# Designing a minibinder against FliE

The target is the flagellar hook-basal body complex protein FliE from Alphaproteobacteria.

Target sequence: MKPTLTNLKPTTISSPTNQNQIKDIQEDVVSLTPKINYQEDKNFLENIQSAIQDVSDNQVKSAELTKNFELGIENDLTKVMIQQQIASLGFQMTLNVRNKVLSAYKDIINMPV

Starting binder: SKKYERLIKLLKAVLNLLDKPLGNPKFPPPPPPPPPQPPPSPSAQKLVKDVDALIKEVPEFKKEAAKHH

Modelled complex:
């Protein structure tokens, strides 16, 4: 076994697991923008998707800790509450960002060009 | 106007990405926690920074378009 499957997987390859995720993100970008070979735009959208995924992962982690606390598997209420706070803040910031993007989108689409 | 089309496509793409988690039934809007709150996660801070950079292109483009229209 390789010494780490840390964040990069060698059989599906540290590179292939990340590369598969990147490929999925790139396909989403292609469906929204036709085959633009702007490497910076692809990287930007991949970074956005990764950050959104991390926010979503915190929500899942909060739900799992809450469920385990209700089942008696998790006994540390402080840990559960801190994860809920992290998840709530991530959601609020995502909503704030979404509203800013929507406002900028409305602004540019209404330009007389 | 390739820059105009690029900005529209990128803003719409980011908006679509953001709407996925906000529309998820497992994402109920929780009440805000009482202060003091933990600092925002690095991922949330990165999201804000990356989106703010894109949003700043809109007023720059509007200013350039007004000059050359």
């Amino acid at each position: 076994m390789k010494p780490t499957l840390t964040n990069l997987k060698p059989t599906t390859i540290s590179s292939p697991t990340n590369q598969n995720q990147i490929k999925d993100i790139q396909e989403d970008v292609v469906s929204l923008t036709p085959k633009i070979n702007y490497q910076e735009d692809k990287n930007f959208l991949e970074n956005i998707q990764s950050a959104i995924q991390d926010v979503s992962d915190n929500q899942v982690k909060s739900a799992e800790l809450t469920k385990n606390f209700e089942l008696g598997i998790e006994n540390d209420l402080t840990k559960v509450m801190i994860q809920q706070q992290i998840a709530s803040l991530g959601f609020q910031m995502t909503l704030n960002v979404r509203n800013k993007v929507l406002s900028a989108y409305k602004d540019i689409i209404n330009m007389p060009v | 106007s390739k820059k105009y089309e690029r900005l529209i496509k990128l803003l719409k793409a980011v908006l679509n990405l953001l709407d996925k988690p906000l529309g998820n039934p497992k994402f109920p809007p929780p009440p805000p926690p009482p202060p003091p709150q933990p600092p925002p996660s690095p991922s949330a801070q990165k999201l804000v920074k990356d989106v703010d950079a894109l949003i700043k292109e809109v007023p720059e483009f509007k200013k350039e378009a007004a000059k050359h229209h």

Every structure and effect on binding described here is a computed prediction, not a measurement.

1. Do K9->R, F27->E and P35->N together increase predicted binding, decrease it or leave it unchanged? They increase it, and this candidate becomes the baseline. In the binder's first helix, R9 forms a salt bridge with target D41, where lysine had no lasting partner. In the loop, E27 gives up phenylalanine's contacts with target Q59 and F91, while position 35 stays free. The new charge pair may help, but the mutations are not tested separately.

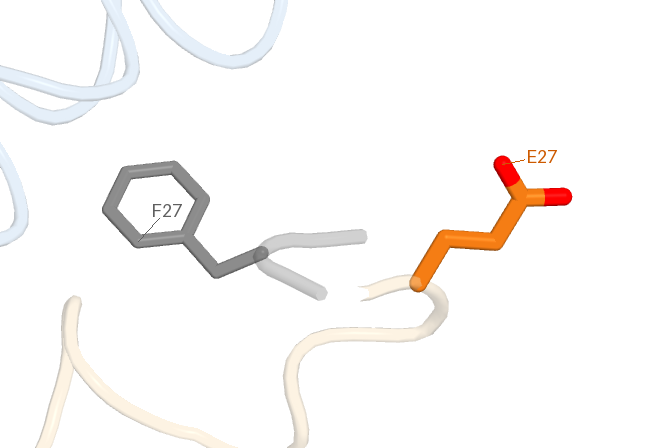
F27->E, with the old binder overlaid on the new pose and no target residue near enough to draw; close-ups show old side chains in gray, new ones in orange and target residues in blue. Here and below, any dashes link polar atoms that lie close in one sampled model; the discussion ignores those that don't recur across predictions.

2. Would swapping the baseline for the L18->A candidate improve binding? No, the predicted change is lateral, so leucine stays. From the first helix it reaches target I52, V97, R98 and V101, whereas alanine keeps only R98. New contacts nearby, including binder L11 against target V101, may make up the difference.

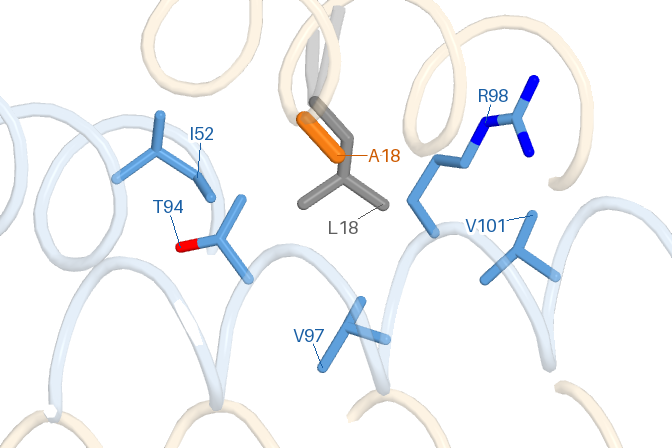
L18->A beside target I52, T94, V97, R98 and V101.

3. Does the binder attach better after P29->S? No, it is predicted to attach about as before, and the baseline stands. This loop proline only grazes target Q92, and serine finds no regular partner, so there seems to be little to lose.

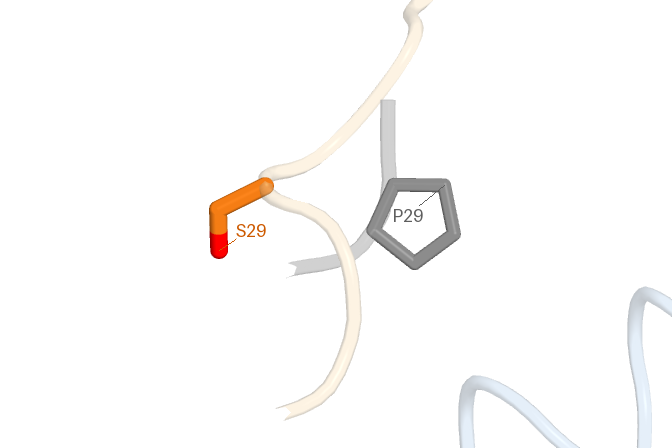
P29->S, with the old binder overlaid on the new pose and no target residue within drawing range.

4. Does P21->F make this a weaker binder? It is predicted to be stronger, in fact, and the mutation is kept. Proline at this first-helix position touches only target I52. Phenylalanine keeps that contact and adds target V55, S56, F91 and T94. Its large ring probably helps by burying nonpolar surface across two helical stretches of FliE.

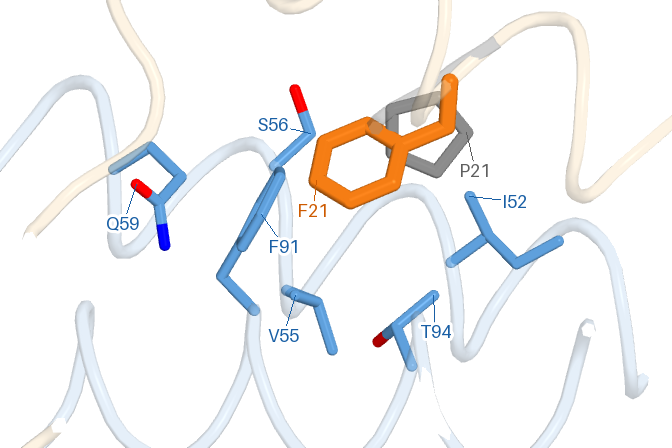
P21->F among target I52, V55, S56, Q59, F91 and T94.

5. Quick check on V51->Q: gain, loss or wash? A large predicted loss, so valine stays. In the binder's second helix, V51 rests against target V97. The candidate has no reliable bound structure to inspect, but a longer, polar side chain plausibly fits this hydrophobic spot poorly.

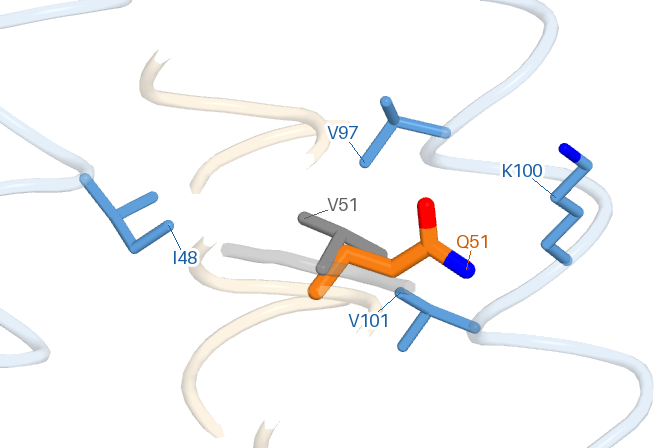
V51->Q near target I48, V97, K100 and V101.

6. Is predicted binding raised, lowered or unchanged by I8->V, L47->V and V58->I? It is sharply lowered, and none is kept. In the first helix, V8 retains target I108 but loses I109. In the second, V47 holds target I48 and A51 but no longer reaches I52 or T94, and position 58 shifts from target I108 to A104. Binder F21 also loses target F91. The shortened side chains may loosen the packing, though no single mutation can be blamed.

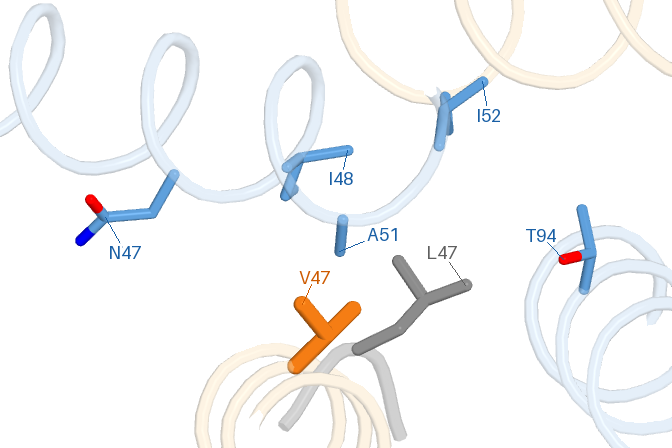
L47->V with target N47, I48, A51, I52 and T94.

7. Would a candidate carrying R6->Q, L7->A and D50->Q improve on the baseline? No, it is a major predicted setback and is dropped. In the first helix, position 6 trades its salt bridge with target D41 for a hydrogen bond, while A7, like leucine, only brushes target I108. In the second, Q50 settles against target F44, which aspartate merely skimmed. Losing the charge pair may matter, as may lost packing elsewhere, such as binder F21 against target F91.

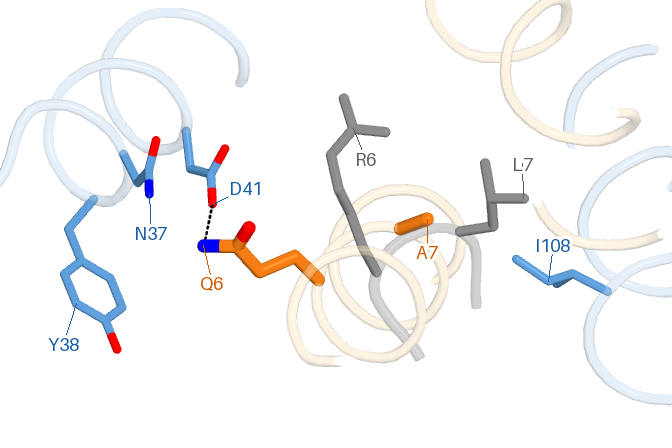
R6->Q and L7->A with target N37, Y38, D41 and I108.

8. After L17->F, does the binder hold FliE better? No, the modelled hold is about the same, and the mutation is left behind. This first-helix side chain moves from target I48 to L45 and Q49, apparently an even trade.

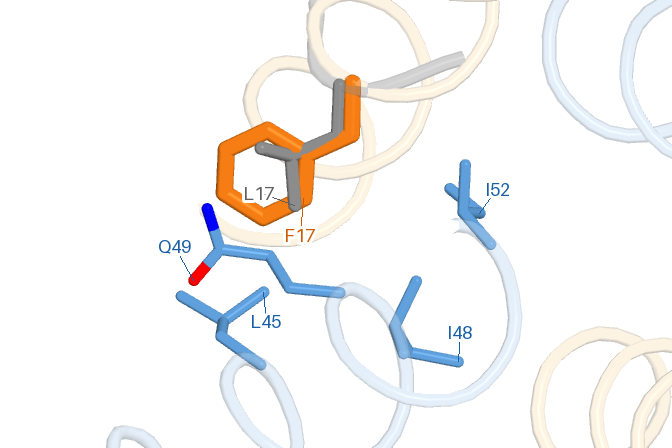
L17->F beside target L45, I48, Q49 and I52.

9. Might K3->E, L17->R, P30->G and S43->A weaken binding? No, they are predicted to strengthen it, and all join the baseline. In the second helix, A43 gives up serine's hydrogen bond to target D54 but still lies against it and adds V55. In the first, position 3 stays out of contact, and R17 loses leucine's packing against target I48. In the loop, G30 largely lets go of target Q59, S88 and F91, while binder F21 picks up Q59 and binder P25 picks up F91. This repacking may explain the gain, but the credit belongs to the group.

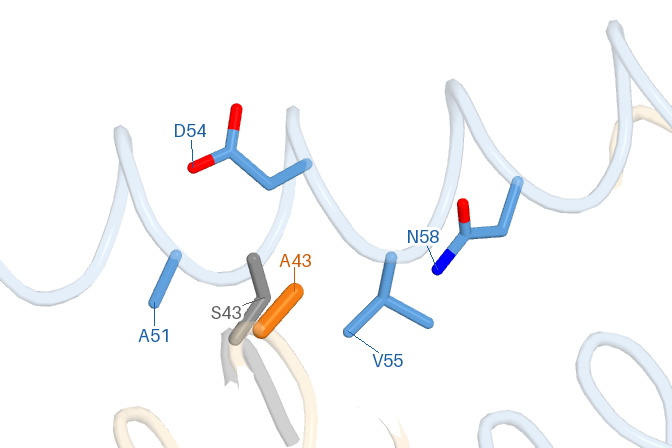
S43->A with target A51, D54, V55 and N58.

10. Is K12->E a gain, a loss or a wash? A predicted wash, so lysine remains. Either side chain leans on target Y105 from the first helix, and glutamate adds a hydrogen bond to it. That bond may be worth little in competition with water.

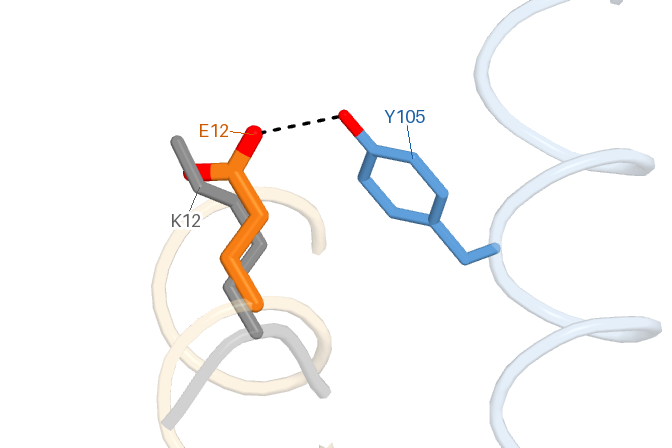
K12->E next to target Y105.

11. Do A13->I, L18->T and K26->A move predicted binding up, down or neither? It is essentially unchanged, and the baseline stays. In the first helix, I13 meets target L45 as alanine did, while T18 keeps target R98 and exchanges I52 and V97 for T94. In the loop, A26 loses target V60 but preserves the hydrogen bond to Q59, which comes from the binder's backbone and so needs no lysine. Small gains and losses may cancel.

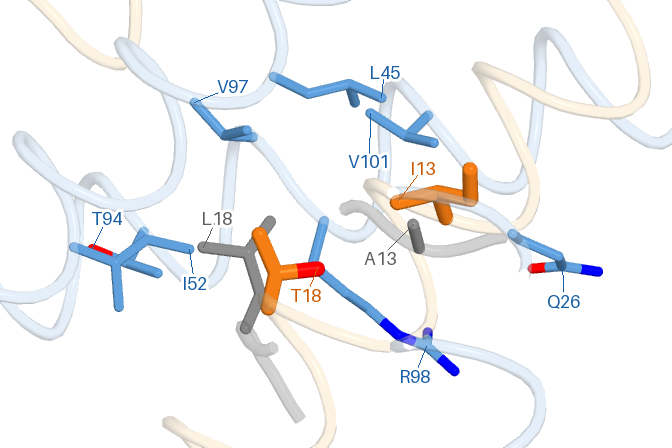
L18->T and A13->I with target residues including L45, I52, T94, V97 and R98.

12. Would adopting Y4->R, L11->A and K62->R give a better binder? No, the prediction is a large setback, and they are discarded. In the first helix, R4 hydrogen-bonds to the backbone of target I108 and I109 but lacks tyrosine's packing against I108, and A11 keeps target Y105 but loses A104. In the second, R62 still touches target D107 and M111, without the salt bridge to D107. Any of these losses near FliE's C-terminus could contribute.

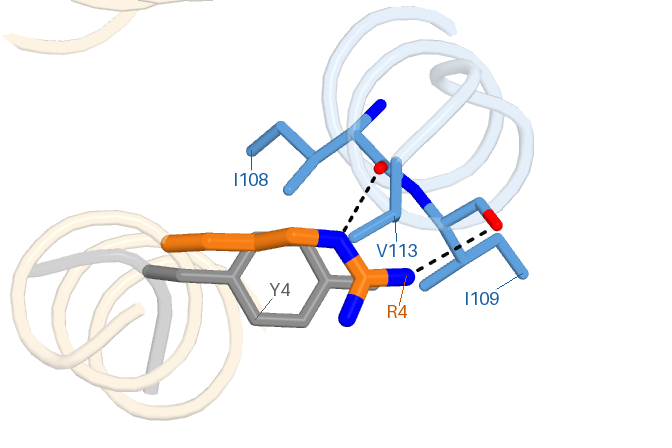
Y4->R with target I108, I109 and V113.

13. Does the binder attach better with L7->F, L11->R and K62->I? No, it is expected to attach far less well, so the baseline holds. Beforehand, binder L7 meets target I108, binder L11 meets target A104 and Y105, and binder K62 pairs with target D107. No dependable pose emerges for the candidate. Charge in a nonpolar site at 11, crowding at 7 and the missing charge at 62 are all possible causes.

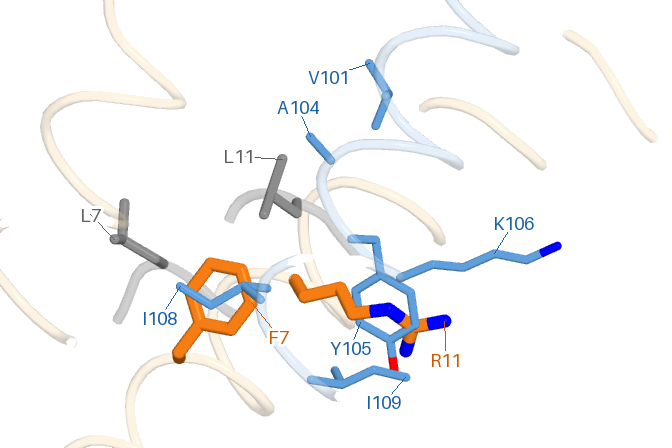
L11->R and L7->F, overlaid on the earlier design's pose, with target V101, A104, Y105, K106, I108 and I109.

14. Does L7->I make for a weaker binder? Yes, it is predicted to be weaker, and leucine is retained. Both isomers touch target I108 from the first helix, so the local contacts do not explain the result. Farther away, some contacts form and others vanish, including binder S41's hydrogen bond to target N58.

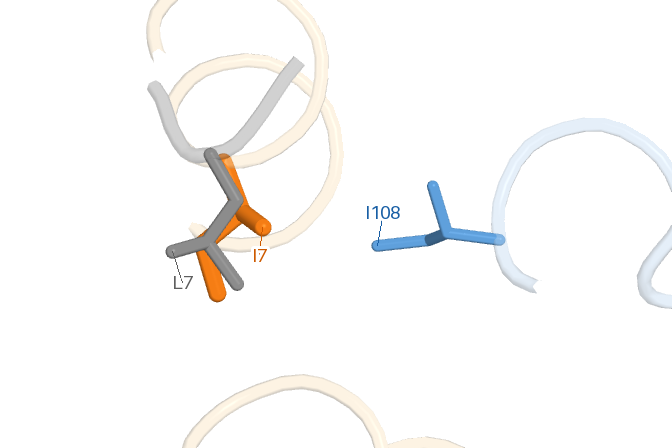
L7->I beside target I108.

15. A quick look at L18->P: gain, loss or wash? A heavy predicted loss, and it is not carried forward. Leucine sits against target I52, V97 and R98, while the proline candidate cannot be placed with confidence. Since alanine was tolerated here, as was threonine in combination, the likely problem is the backbone: proline lacks an amide hydrogen and can disrupt the first helix.

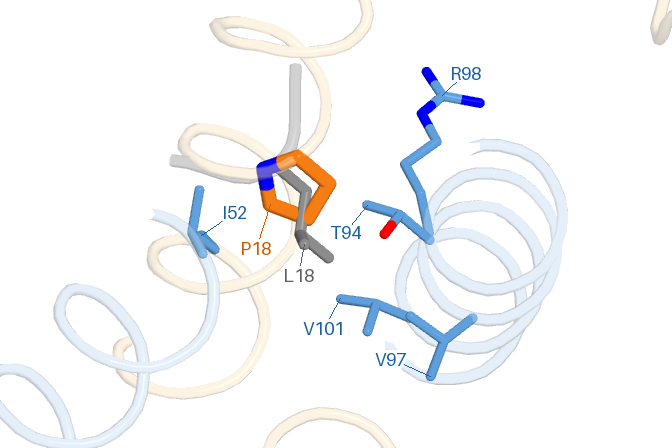
L18->P, overlaid on the earlier design's pose, with target I52, T94, V97, R98 and V101.

16. Does I55->V increase predicted binding, decrease it or leave it alone? It leaves it about the same, so isoleucine stays. In the second helix, valine reaches the same target residues, K100, V101 and A104, suggesting that the extra carbon is dispensable.

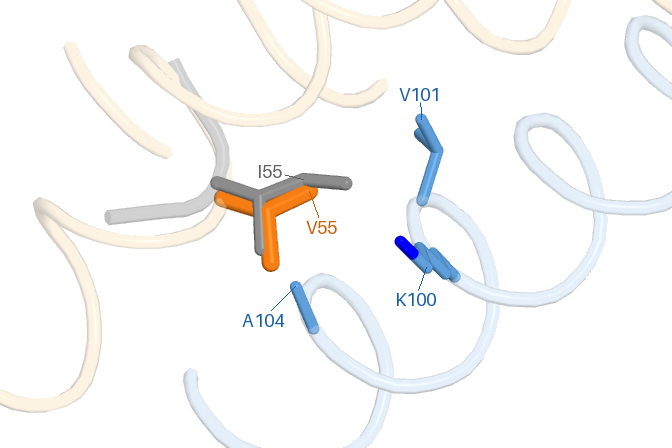
I55->V with target K100, V101 and A104.

The best design is candidate 9, which is predicted to bind far better than the start. It carries K3->E, K9->R, L17->R, P21->F, F27->E, P30->G, P35->N and S43->A.

Final binder: SKEYERLIRLLKAVLNRLDKFLGNPKEPPGPPPPNPQPPPSPAAQKLVKDVDALIKEVPEFKKEAAKHH

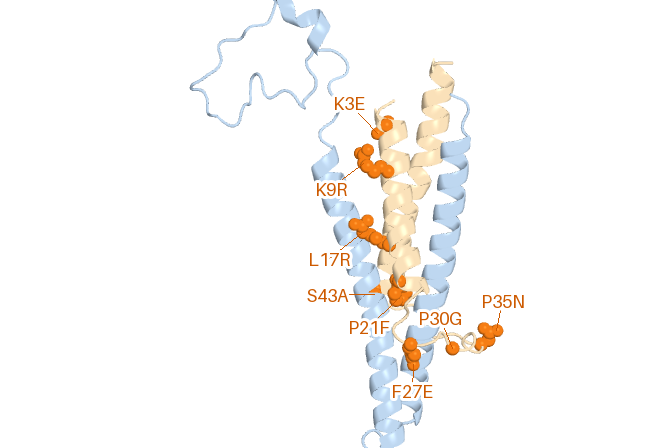
The final complex, with FliE in pale blue, the binder in pale orange and side chains that differ from the start as orange spheres.

The predictions favor a binder that covers FliE's hydrophobic helical surfaces with nonpolar side chains. The clearest preference is for phenylalanine at binder position 21, spanning target I52, V55 and F91. Single mutations also favor valine over glutamine at 51 and leucine over isoleucine at 7. Grouped mutations suggest, less firmly, keeping bulky residues at binder Y4, I8, L11 and L47, along with the salt bridges from binder R6 and K62 to target D41 and D107.

Binder positions 12, 17, 18, 29 and 55 allow some variation, and an extra hydrogen bond need not improve predicted binding. The changes to avoid are proline in the middle of the first helix's binding face, polar or charged side chains at nonpolar sites such as 51 and probably 11, and, more tentatively, trimming several packing residues at once.